# A nanobody against a peptidase C39 domain-containing protein

An aspartate flanked by glycines marked this site, placing a negative charge in a loop beside strands that carried phenylalanine and leucine side chains. The target was a peptidase C39 domain-containing protein from Enterobacterales, possibly a single domain of it, and the binder was a 118-residue nanobody. All structures and outcomes here were predicted by modelling, and none was tested experimentally.

Target sequence: MKTHPQYEPWLQGMLIIAKHYRLDFSAEHVRVTINHESQSPRQLVLEEMARQLGLGMRVVAAEAVSLDPWRLPLLAEFTGGQIAVITRMDNEGNVSLQFSGDGGLETTLTLEALGTRLKTLLVLRPLESTPDARGRLH

Starting nanobody: QVQLQESGGGLVQAGGSLRLSCAASGYIEGILNIGWYRQAPGKEREFVAAILSDGSIKYADSVKGRFTISRDNAKNTVYLQMNSLKPEDTAVYYCAALYLDDEFQRYWGQGTQVTVSS

A model of the two together, with the target as the first chain:
């Protein structure tokens, strides 16, 4: 199934985060919804995509200080339009990322290099009623 | 800043082999990763294989050790050796490089057609 080109990179990033939280979801269902709702404002479309994957979404300040380890994983948009999930940060200021569409390839940047290129930074967390991958609720 | 030129595509029988080349020119020192993507008619572009700047390599599951990516630093060229080709490998193959610049840009080649006949 074709998806709207604007949103596919975001969906791929959200799927990485959903997998981190072991959520059971249908990416195909999300793609169908995007194709019907792509005329809505971008933030509303992103919020609905996240909701369909069992995730709540919040925009945070796109600054390096927002990259505390407790906030990871985070979904990022860079000034050049690339979308990535920030997965890890070490004690030496190195940050690991997985760019949308790169098949799980991890790229490492310094926190400084990352921070000067950030445009949008999102926190995604499981909605309270979302079952995990094993089908458990609560 | 970076120009990528693919070559080596063509028509091949199922079970055959092809070797794709991606010649990089311009400022290449800023490349974070470089690799291959493909797009079949009516489908989304999908990841095939890539090399990180540290030499790490990643393949898509669908190419299951049939494909081998390599790099010749003296020629600034990345290769994709494609063996045991199947009709489902038919696609336009693109070389792409992720570049560390102010905009964090990804640069794409023009693509080369690979057609695998049964």
């Amino acid at each position: 199934m074709k998806t709207h080109p604007q949103y596919e990179p975001w969906l791929q990033g959200m799927l990485i985060i959903a997998k981190h939280y072991r959520l059971d979801f249908s990416a195909e269902h999300v793609r169908v919804t995007i194709n019907h709702e792509s005329q809505s404002p971008r933030q509303l479309v992103l919020e609905e995509m996240a909701r369909q994957l069992g995730l709540g979404m919040r925009v945070v300040a796109a600054e390096a200080v927002s990259l505390d380890p407790w906030r990871l994983p985070l979904l990022a948009e860079f000034t050049g339009g690339q979308i990535a999930v920030i997965t890890r940060m070490d004690n030496e200021g190195n940050v690991s990322l997985q760019f949308s569409g790169d098949g799980g390839l991890e790229t490492t940047l310094t926190l400084e290099a990352l921070g000067t290129r950030l445009k949008t930074l999102l926190v995604l967390r499981p909605l309270e009623s979302t079952p995990d991958a094993r089908g458990r609720l609560h | 800043q970076v120009q990528l030129q693919e070559s080596g595509g063509g028509l091949v029988q199922a079970g055959g082999s092809l070797r794709l080349s991606c010649a990089a020119s311009g400022y290449i020192e800023g490349i974070l990763n470089i690799g291959w993507y493909r797009q079949a008619p009516g489908k989304e572009r999908e990841f095939v294989a890539a090399i990180l700047s540290d030499g790490s390599i990643k393949y898509a599951d669908s190419v299951k050790g049939r494909f081998t990516i390599s790099r010749d630093n003296a020629k600034n060229t990345v290769y994709l050796q494609m063996n045991s080709l199947k009709p489902e490998d038919t696609a336009v193959y693109y070389c792409a490089a992720l570049y560390l610049d102010d905009e964090f840009q990804r640069y794409w080649g023009q693509g080369t057609q690979v057609t695998v006949s049964s």

Residues are numbered sequentially along each chain, not by an antibody scheme. Each trial was compared with the parent sequence, the best design up to that point. Both proteins had an Asp102, one in the binder's CDR3 and one in the target's loop.

## The rim of CDR3

Trial 1 swapped the binder's Asp102 to Leu. The aspartate had made a backbone hydrogen bond with the target's Thr79. Our calculations indicated that the swap was about neutral toward complex formation, and it was not kept. The leucine found no lasting partner, and nearby hydrogen bonds were redistributed: the binder's Leu100 replaced Asp101 in bonding to the target's Arg117, and its Gln105 reached the target's Gly80 backbone. The acidic side chain seemed dispensable.

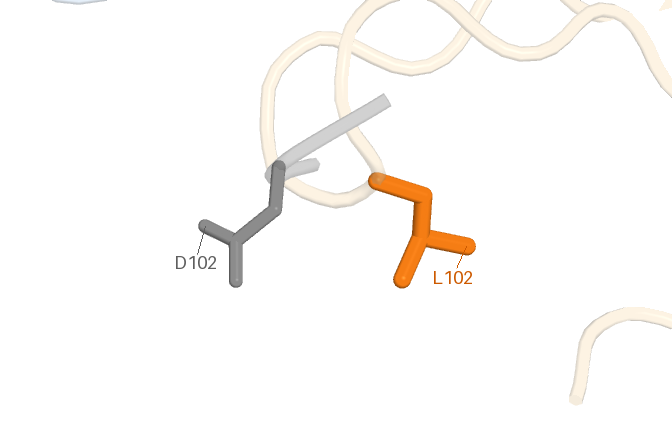
Asp102 to Leu, with the old binder laid onto the new pose, the old side chain gray and the new one orange; target residues, blue in close-ups, were too distant to be drawn. Throughout, dashed lines are the polar contacts of just the one model drawn; the text goes by what most predictions agree on, which may be fewer bonds.

## CDR2 and CDR1 around the target's Leu105

Trial 2 changed Leu52 to Thr in CDR2, where the leucine had rested against the target's Leu105. Binding rose sharply, per model, and this became the parent sequence. Threonine kept the Leu105 contact, while the binder's Lys58 gained the target's Gly104 and its framework Glu44 engaged the target's Thr3 more fully. The shorter, partly polar side chain may have let the surrounding surfaces settle closer.

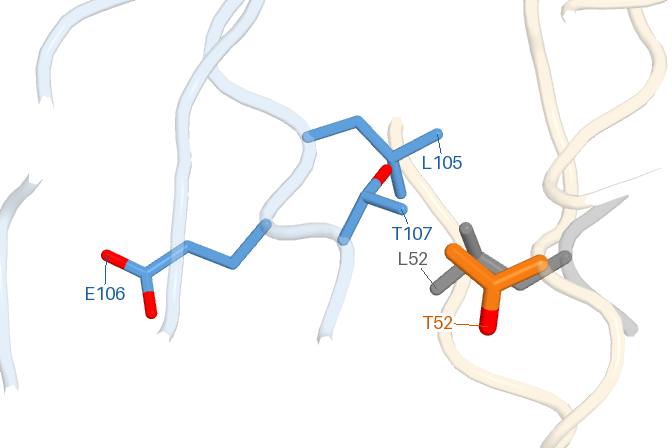
Leu52 to Thr, beside the target's Leu105, Glu106 and Thr107.

Trial 3 combined Glu29 to Pro with Asn33 to Leu in CDR1. Glu29 had no persistent contact, whereas Asn33 hydrogen-bonded to the target's Asp102 and Thr107 and touched its Leu105. The pair was predicted to favor binding, and both swaps entered the parent sequence. Pro29 stayed clear of the target, Leu33 lay against its Asp102 and Leu105, and the binder's Arg106 gained a hydrogen bond to the target's Gln82. Either nonpolar packing or a stiffer CDR1 could have helped, but the swaps were never separated.

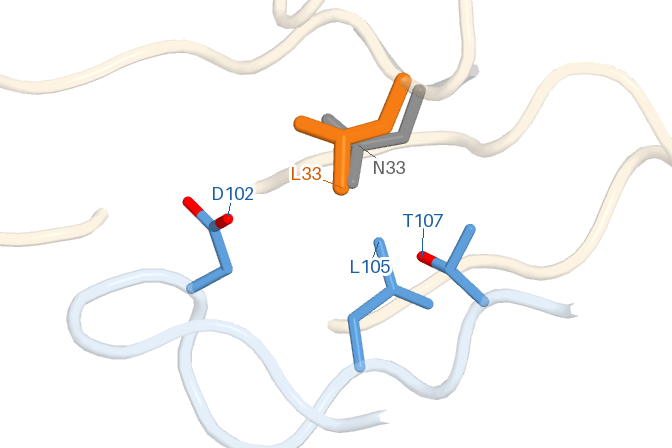
Asn33 to Leu, with the target's Asp102, Leu105 and Thr107.

Trial 4 swapped Thr52, a neighbor of the target's Leu105, to Ser. The calculations showed little effect on complex formation, and threonine was retained. Serine still reached Leu105, although the binder's Lys58 lost the target's Gly103. Threonine's methyl group appeared unnecessary, leaving small size and a hydroxyl as the shared features.

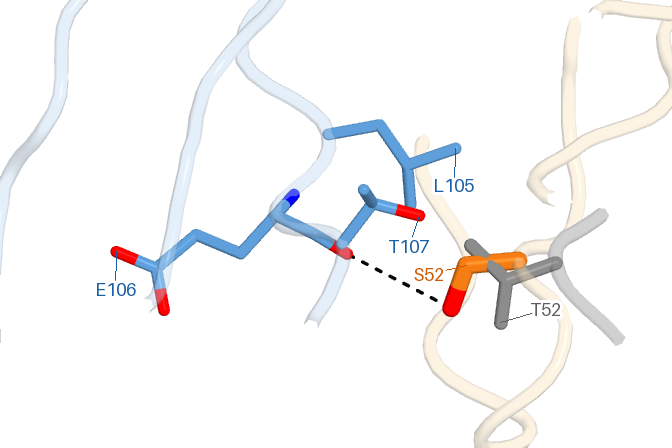
Thr52 to Ser, near the target's Leu105, Glu106 and Thr107.

Trial 5 tried Thr52 to Leu, again at the contact with the target's Leu105. Modelled binding dropped steeply, so the parent sequence stood. Leucine touched Leu105, but the binder's Leu33 no longer did, and its Lys58 lost the target's Gly103. The result mirrored trial 2 and suggested that a larger hydrophobic group here hindered its neighbors' packing.

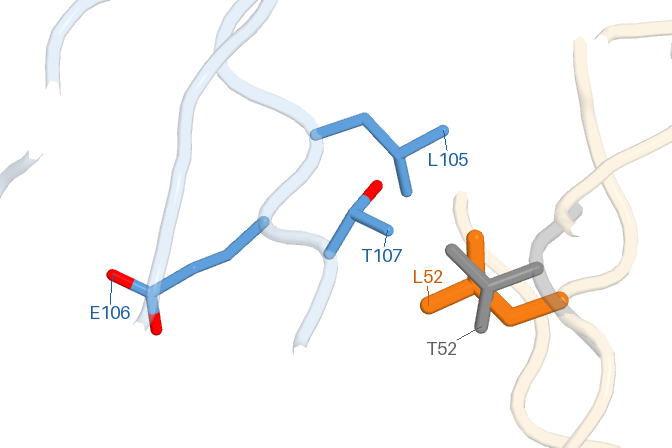
Thr52 to Leu, shown with the target's Leu105, Glu106 and Thr107.

Trial 6 changed Ala50 to Arg in CDR2, where alanine had only grazed the target's Leu105. This was predicted to strongly disfavor binding and was discarded. The nanobody adopted a different pose, with arginine hydrogen-bonded to the target's Asn94 and Thr108 backbone. The original arrangement probably had no room for a long, charged side chain.

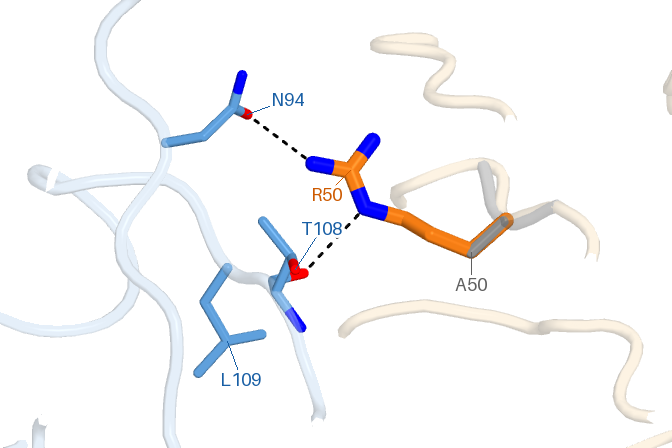
Ala50 to Arg, with the old binder laid onto the new pose and the target's Asn94, Thr108 and Leu109 drawn.

## CDR3 across the target's strands

Trial 7 paired Leu98 to Arg with the binder's Asp102 to Arg. Leu98 had lain against the target's Gln82 and Phe99, while the aspartate brushed its Thr79 and Arg117. Our calculations indicated that the pair disfavored complex formation, and neither was kept. Arg98 retained Phe99, hydrogen-bonded to Gln82 and the Ser100 backbone, and formed a salt bridge with the target's Asp102. Arg102 had no stable partner, and the binder's Leu32, Glu44 and Lys58 lost packing contacts. The new polar bonds may not have repaid those losses and the cost of shedding water, though neither swap could be blamed alone.

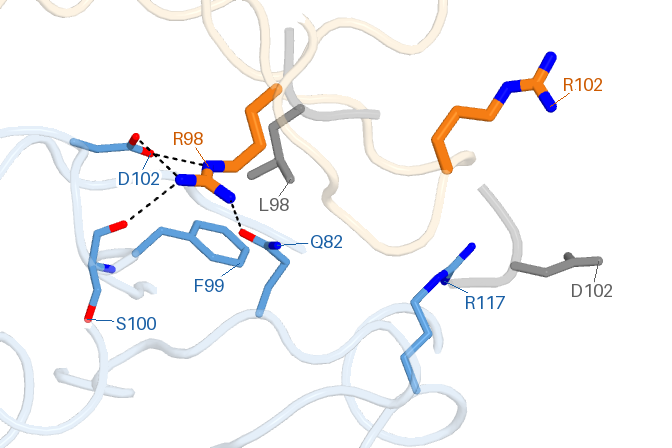
Leu98 to Arg and Asp102 to Arg, with the target's Gln82, Phe99, Ser100, Asp102 and Arg117.

Trial 8 tried Glu103 to Thr. The glutamate had leaned on the target's Thr79 and shared a backbone-to-backbone hydrogen bond with its Gly80. Binding held about steady, per model, and the parent sequence was unchanged. Threonine lost the Thr79 contact but preserved the hydrogen bond, suggesting that this position worked mainly through its backbone.

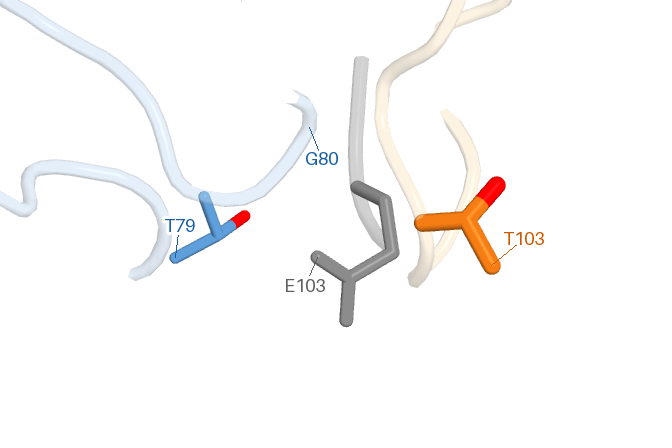
Glu103 to Thr, beside the target's Thr79 and Gly80.

Trial 9 combined Leu98 to Pro with Phe104 to Leu. Leu98 had covered the target's Gln82 and Phe99, and Phe104 had nestled among its Phe78, Phe99, Leu109 and Arg117. The pair was predicted to disfavor binding heavily and was dropped. No reliable pose emerged, so new contacts could not be assigned. Proline may have distorted the base of CDR3 while the smaller leucine covered less of the hydrophobic patch.

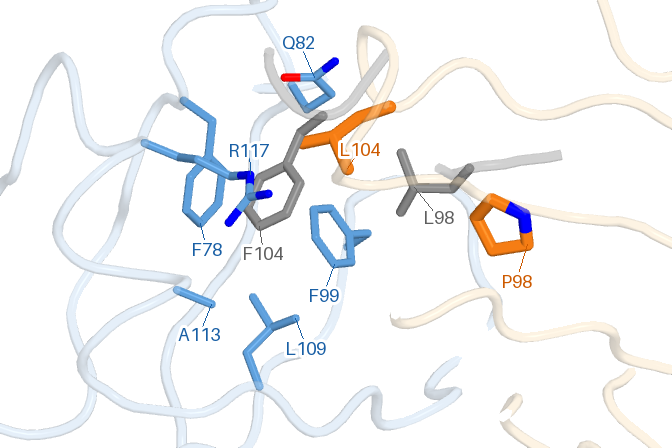
Leu98 to Pro and Phe104 to Leu, with the target's Phe78, Gln82, Phe99, Leu109, Ala113 and Arg117.

Trial 10 changed Leu98 to Ala and Phe104 to Trp, the same residues that had met over the target's Phe99. The calculations pointed to less favorable complex formation, and the parent sequence stayed. Tryptophan kept the phenylalanine's partners, added the target's Leu97 and Leu114, and made a backbone hydrogen bond with its Gln82. Alanine lost Phe99 and scarcely reached Gln82, while the binder's Leu33 shifted from the target's Leu105 to Phe99. The larger ring may have failed to offset the gap at 98, or may itself have displaced the loop.

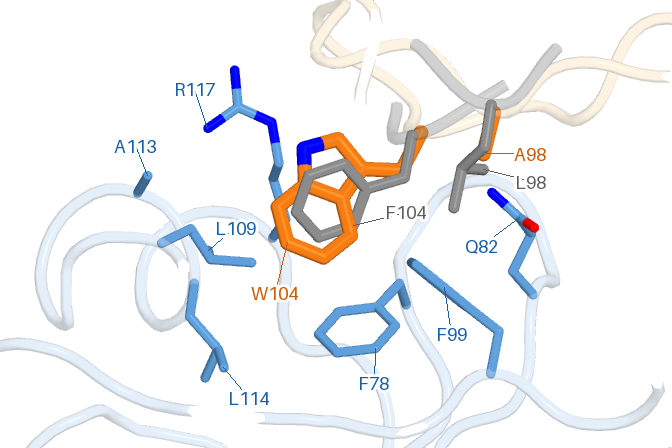
Leu98 to Ala and Phe104 to Trp, among the target's Phe78, Gln82, Phe99, Leu109, Leu114 and Arg117.

Trial 11 tried Leu98 to Ile at the contact with the target's Gln82 and Phe99. Modelled binding stayed about level, and leucine was retained. Isoleucine kept both partners, although the binder's Leu100 slipped off the target's Arg117. An aliphatic side chain of this size seemed to fit with either branching pattern.

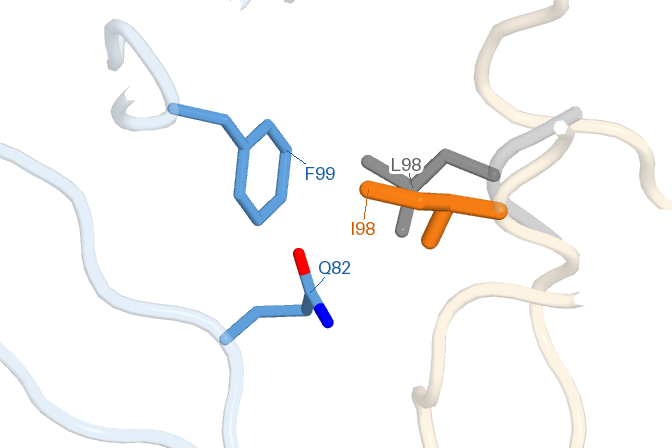
Leu98 to Ile, against the target's Gln82 and Phe99.

Trial 12 swapped Leu98, still against the target's Gln82 and Phe99, to Asp. The change was predicted to strongly disfavor binding and was not adopted. The complex could not be placed with confidence. A carboxylate would plausibly suit this spot poorly, lying beside an aromatic ring and near the like charge of the target's Asp102.

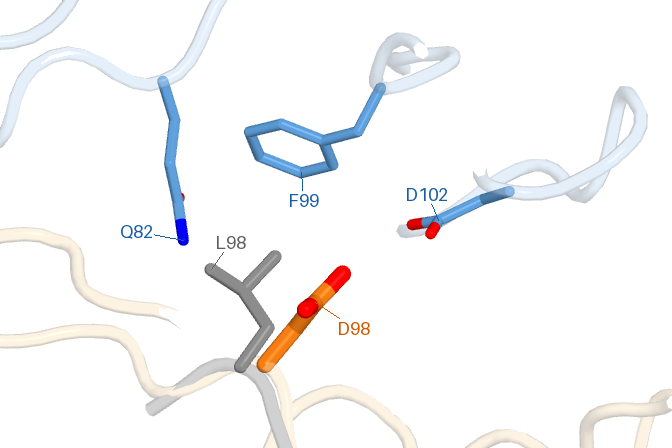
Leu98 to Asp, with the target's Gln82, Phe99 and Asp102.

Trial 13 changed Arg106 to Lys. The arginine had formed a salt bridge with the target's Asp102 and a hydrogen bond with its Gln82. Our calculations indicated a roughly neutral effect on complex formation, and arginine stayed. Lysine preserved the salt bridge but not the hydrogen bond, and the binder's Leu33 and Leu100 lost the target's Leu105 and Arg117, respectively. Either positive side chain seemed adequate.

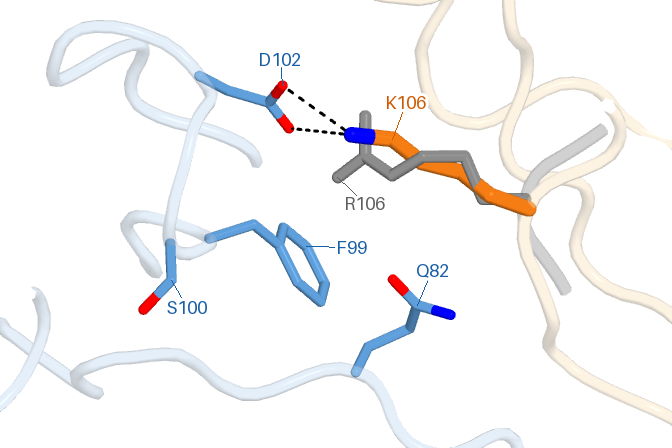
Arg106 to Lys, near the target's Gln82, Phe99, Ser100 and Asp102.

## CDR2 and CDR3 on either side of the glycine-rich loop

Trial 14 tried Thr52 to Leu with Leu98 to Arg, replacing residues that had touched the target's Leu105 and its Gln82 and Phe99, respectively. Binding fell, per model, and the pair was set aside. Leu52 still met Leu105, and Arg98 engaged Gln82, Phe99 and the target's Asp102. The binder's Tyr37 moved its hydrogen bond to that aspartate's backbone, and its Glu44 let go of the target's Thr3. Leu52 alone had caused a larger predicted loss, so the arginine was not clearly at fault.

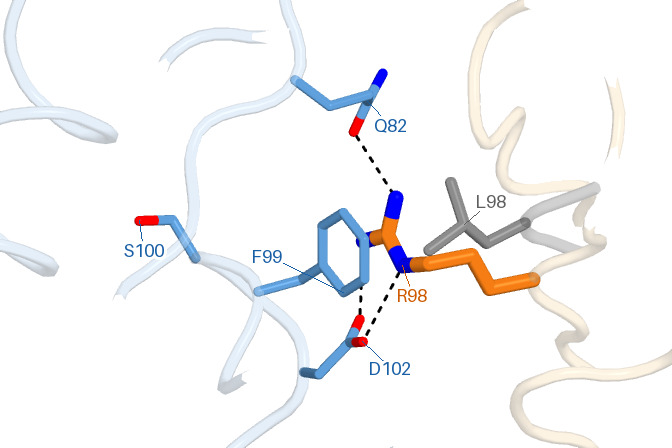
Leu98 to Arg, with the target's Gln82, Phe99, Ser100 and Asp102.

Trial 15 swapped Ile57 to Leu in CDR2, where isoleucine had made only glancing contact with the target's Leu105. The predicted influence on binding was about neutral, and the swap was not carried forward. Leucine touched Leu105 just as lightly, as might be expected of a conservative change at the periphery.

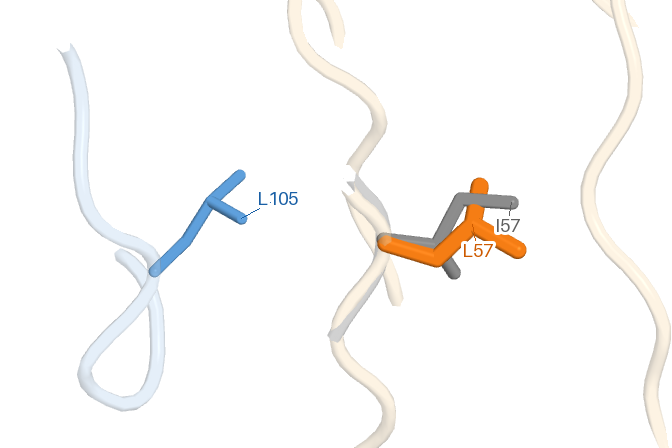
Ile57 to Leu, near the target's Leu105.

Trial 16 combined Thr52 to Val, beside the target's Leu105, with Leu98 to Tyr, over its Gln82 and Phe99. The calculations indicated much less favorable complex formation, and both were rejected. Each new residue kept the old partners. Tyrosine also hydrogen-bonded to Gln82, while the binder's Arg106 lost its own bond there and its Lys58 gained one to the target's Gly103 backbone. These modest changes did not explain so large a loss; the missing hydroxyl at 52 and the added bulk at 98 were both possible causes.

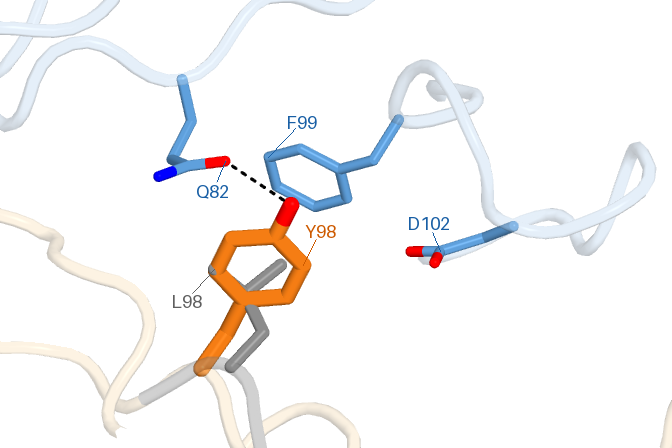
Leu98 to Tyr, with the target's Gln82, Phe99 and Asp102.

Trial 17 tried Leu100 to Phe with Phe104 to Leu. Leu100 had touched the target's Arg117, and Phe104 its Phe78, Phe99, Leu109 and Arg117. Modelled binding held about steady, leaving the parent sequence in place. Leu104 kept Phe78 and Phe99, while Phe100 took over Leu109, retained Arg117 and reached the target's Ala113. The binder's Leu33 lost the target's Leu105. The two positions appeared able to share coverage of this patch, which also made proline the likelier problem in trial 9.

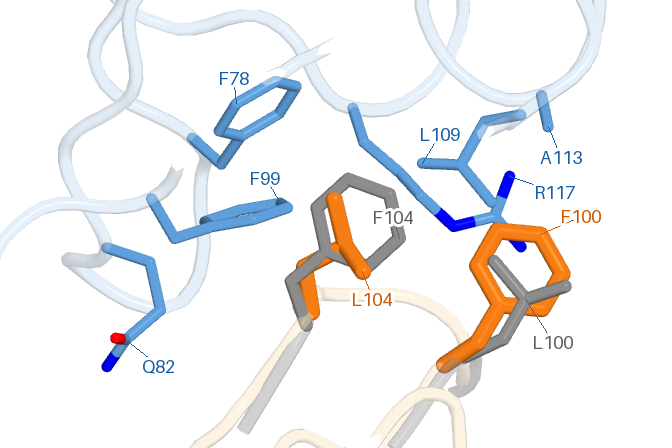
Leu100 to Phe and Phe104 to Leu, among the target's Phe78, Phe99, Leu109, Ala113 and Arg117.

Trial 18 changed Leu98 to Gly, removing the side chain that had lain against the target's Gln82 and Phe99. This was predicted to disfavor binding severely and was not kept. The model gave no trustworthy arrangement for the complex. Glycine probably left Phe99 less covered and loosened the base of CDR3.

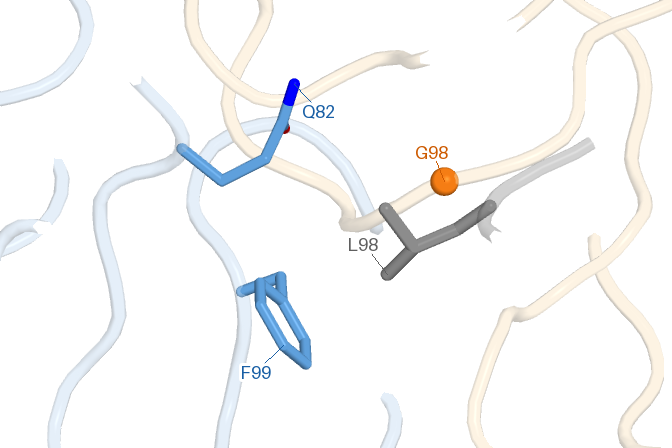
Leu98 to Gly, with the variant laid onto the earlier design's pose beside the target's Gln82 and Phe99.

## The whole interface

The best design was the parent sequence from trial 3, carrying Leu52 to Thr, Glu29 to Pro and Asn33 to Leu. It was predicted to bind far better than the starting nanobody, with a confidently modelled interface.

Final nanobody: QVQLQESGGGLVQAGGSLRLSCAASGYIPGILLIGWYRQAPGKEREFVAAITSDGSIKYADSVKGRFTISRDNAKNTVYLQMNSLKPEDTAVYYCAALYLDDEFQRYWGQGTQVTVSS

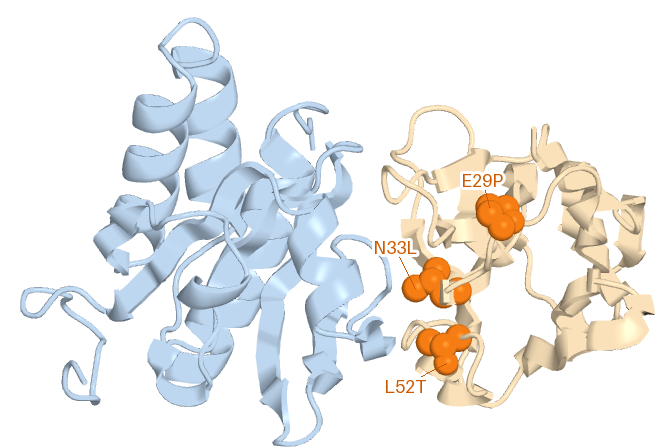
The final complex, with the target pale blue, the binder pale orange and the side chains that differ from the start shown as orange spheres.

The predictions favored hydrophobic coverage of the target's Phe78, Phe99 and Leu109 by CDR3. Binder position 98 was best served by leucine or isoleucine. Positions 100 and 104 worked as a leucine and a phenylalanine in either order, while the binder's 102 and 103 tolerated the unlike side chains tried singly there.

Around the target's Leu105, the predictions favored threonine or serine at binder position 52, alanine over arginine at 50, and Leu33 together with Pro29. The target's Asp102 was met by a positive charge at 106, either arginine or lysine. The binder's Leu32, Tyr37, Glu44, Phe47 and Lys58 also made contacts but were never varied.

The clearest things to avoid, by these predictions, were leucine at 52, arginine at 50, and aspartate or glycine at 98. Proline, alanine, tyrosine and arginine at 98 appeared only in unfavorable pairs, so their individual effects remained uncertain. Overall, the models favored side chains sized to let their neighbors pack, and extra hydrogen bonds alone did not ensure better predicted binding.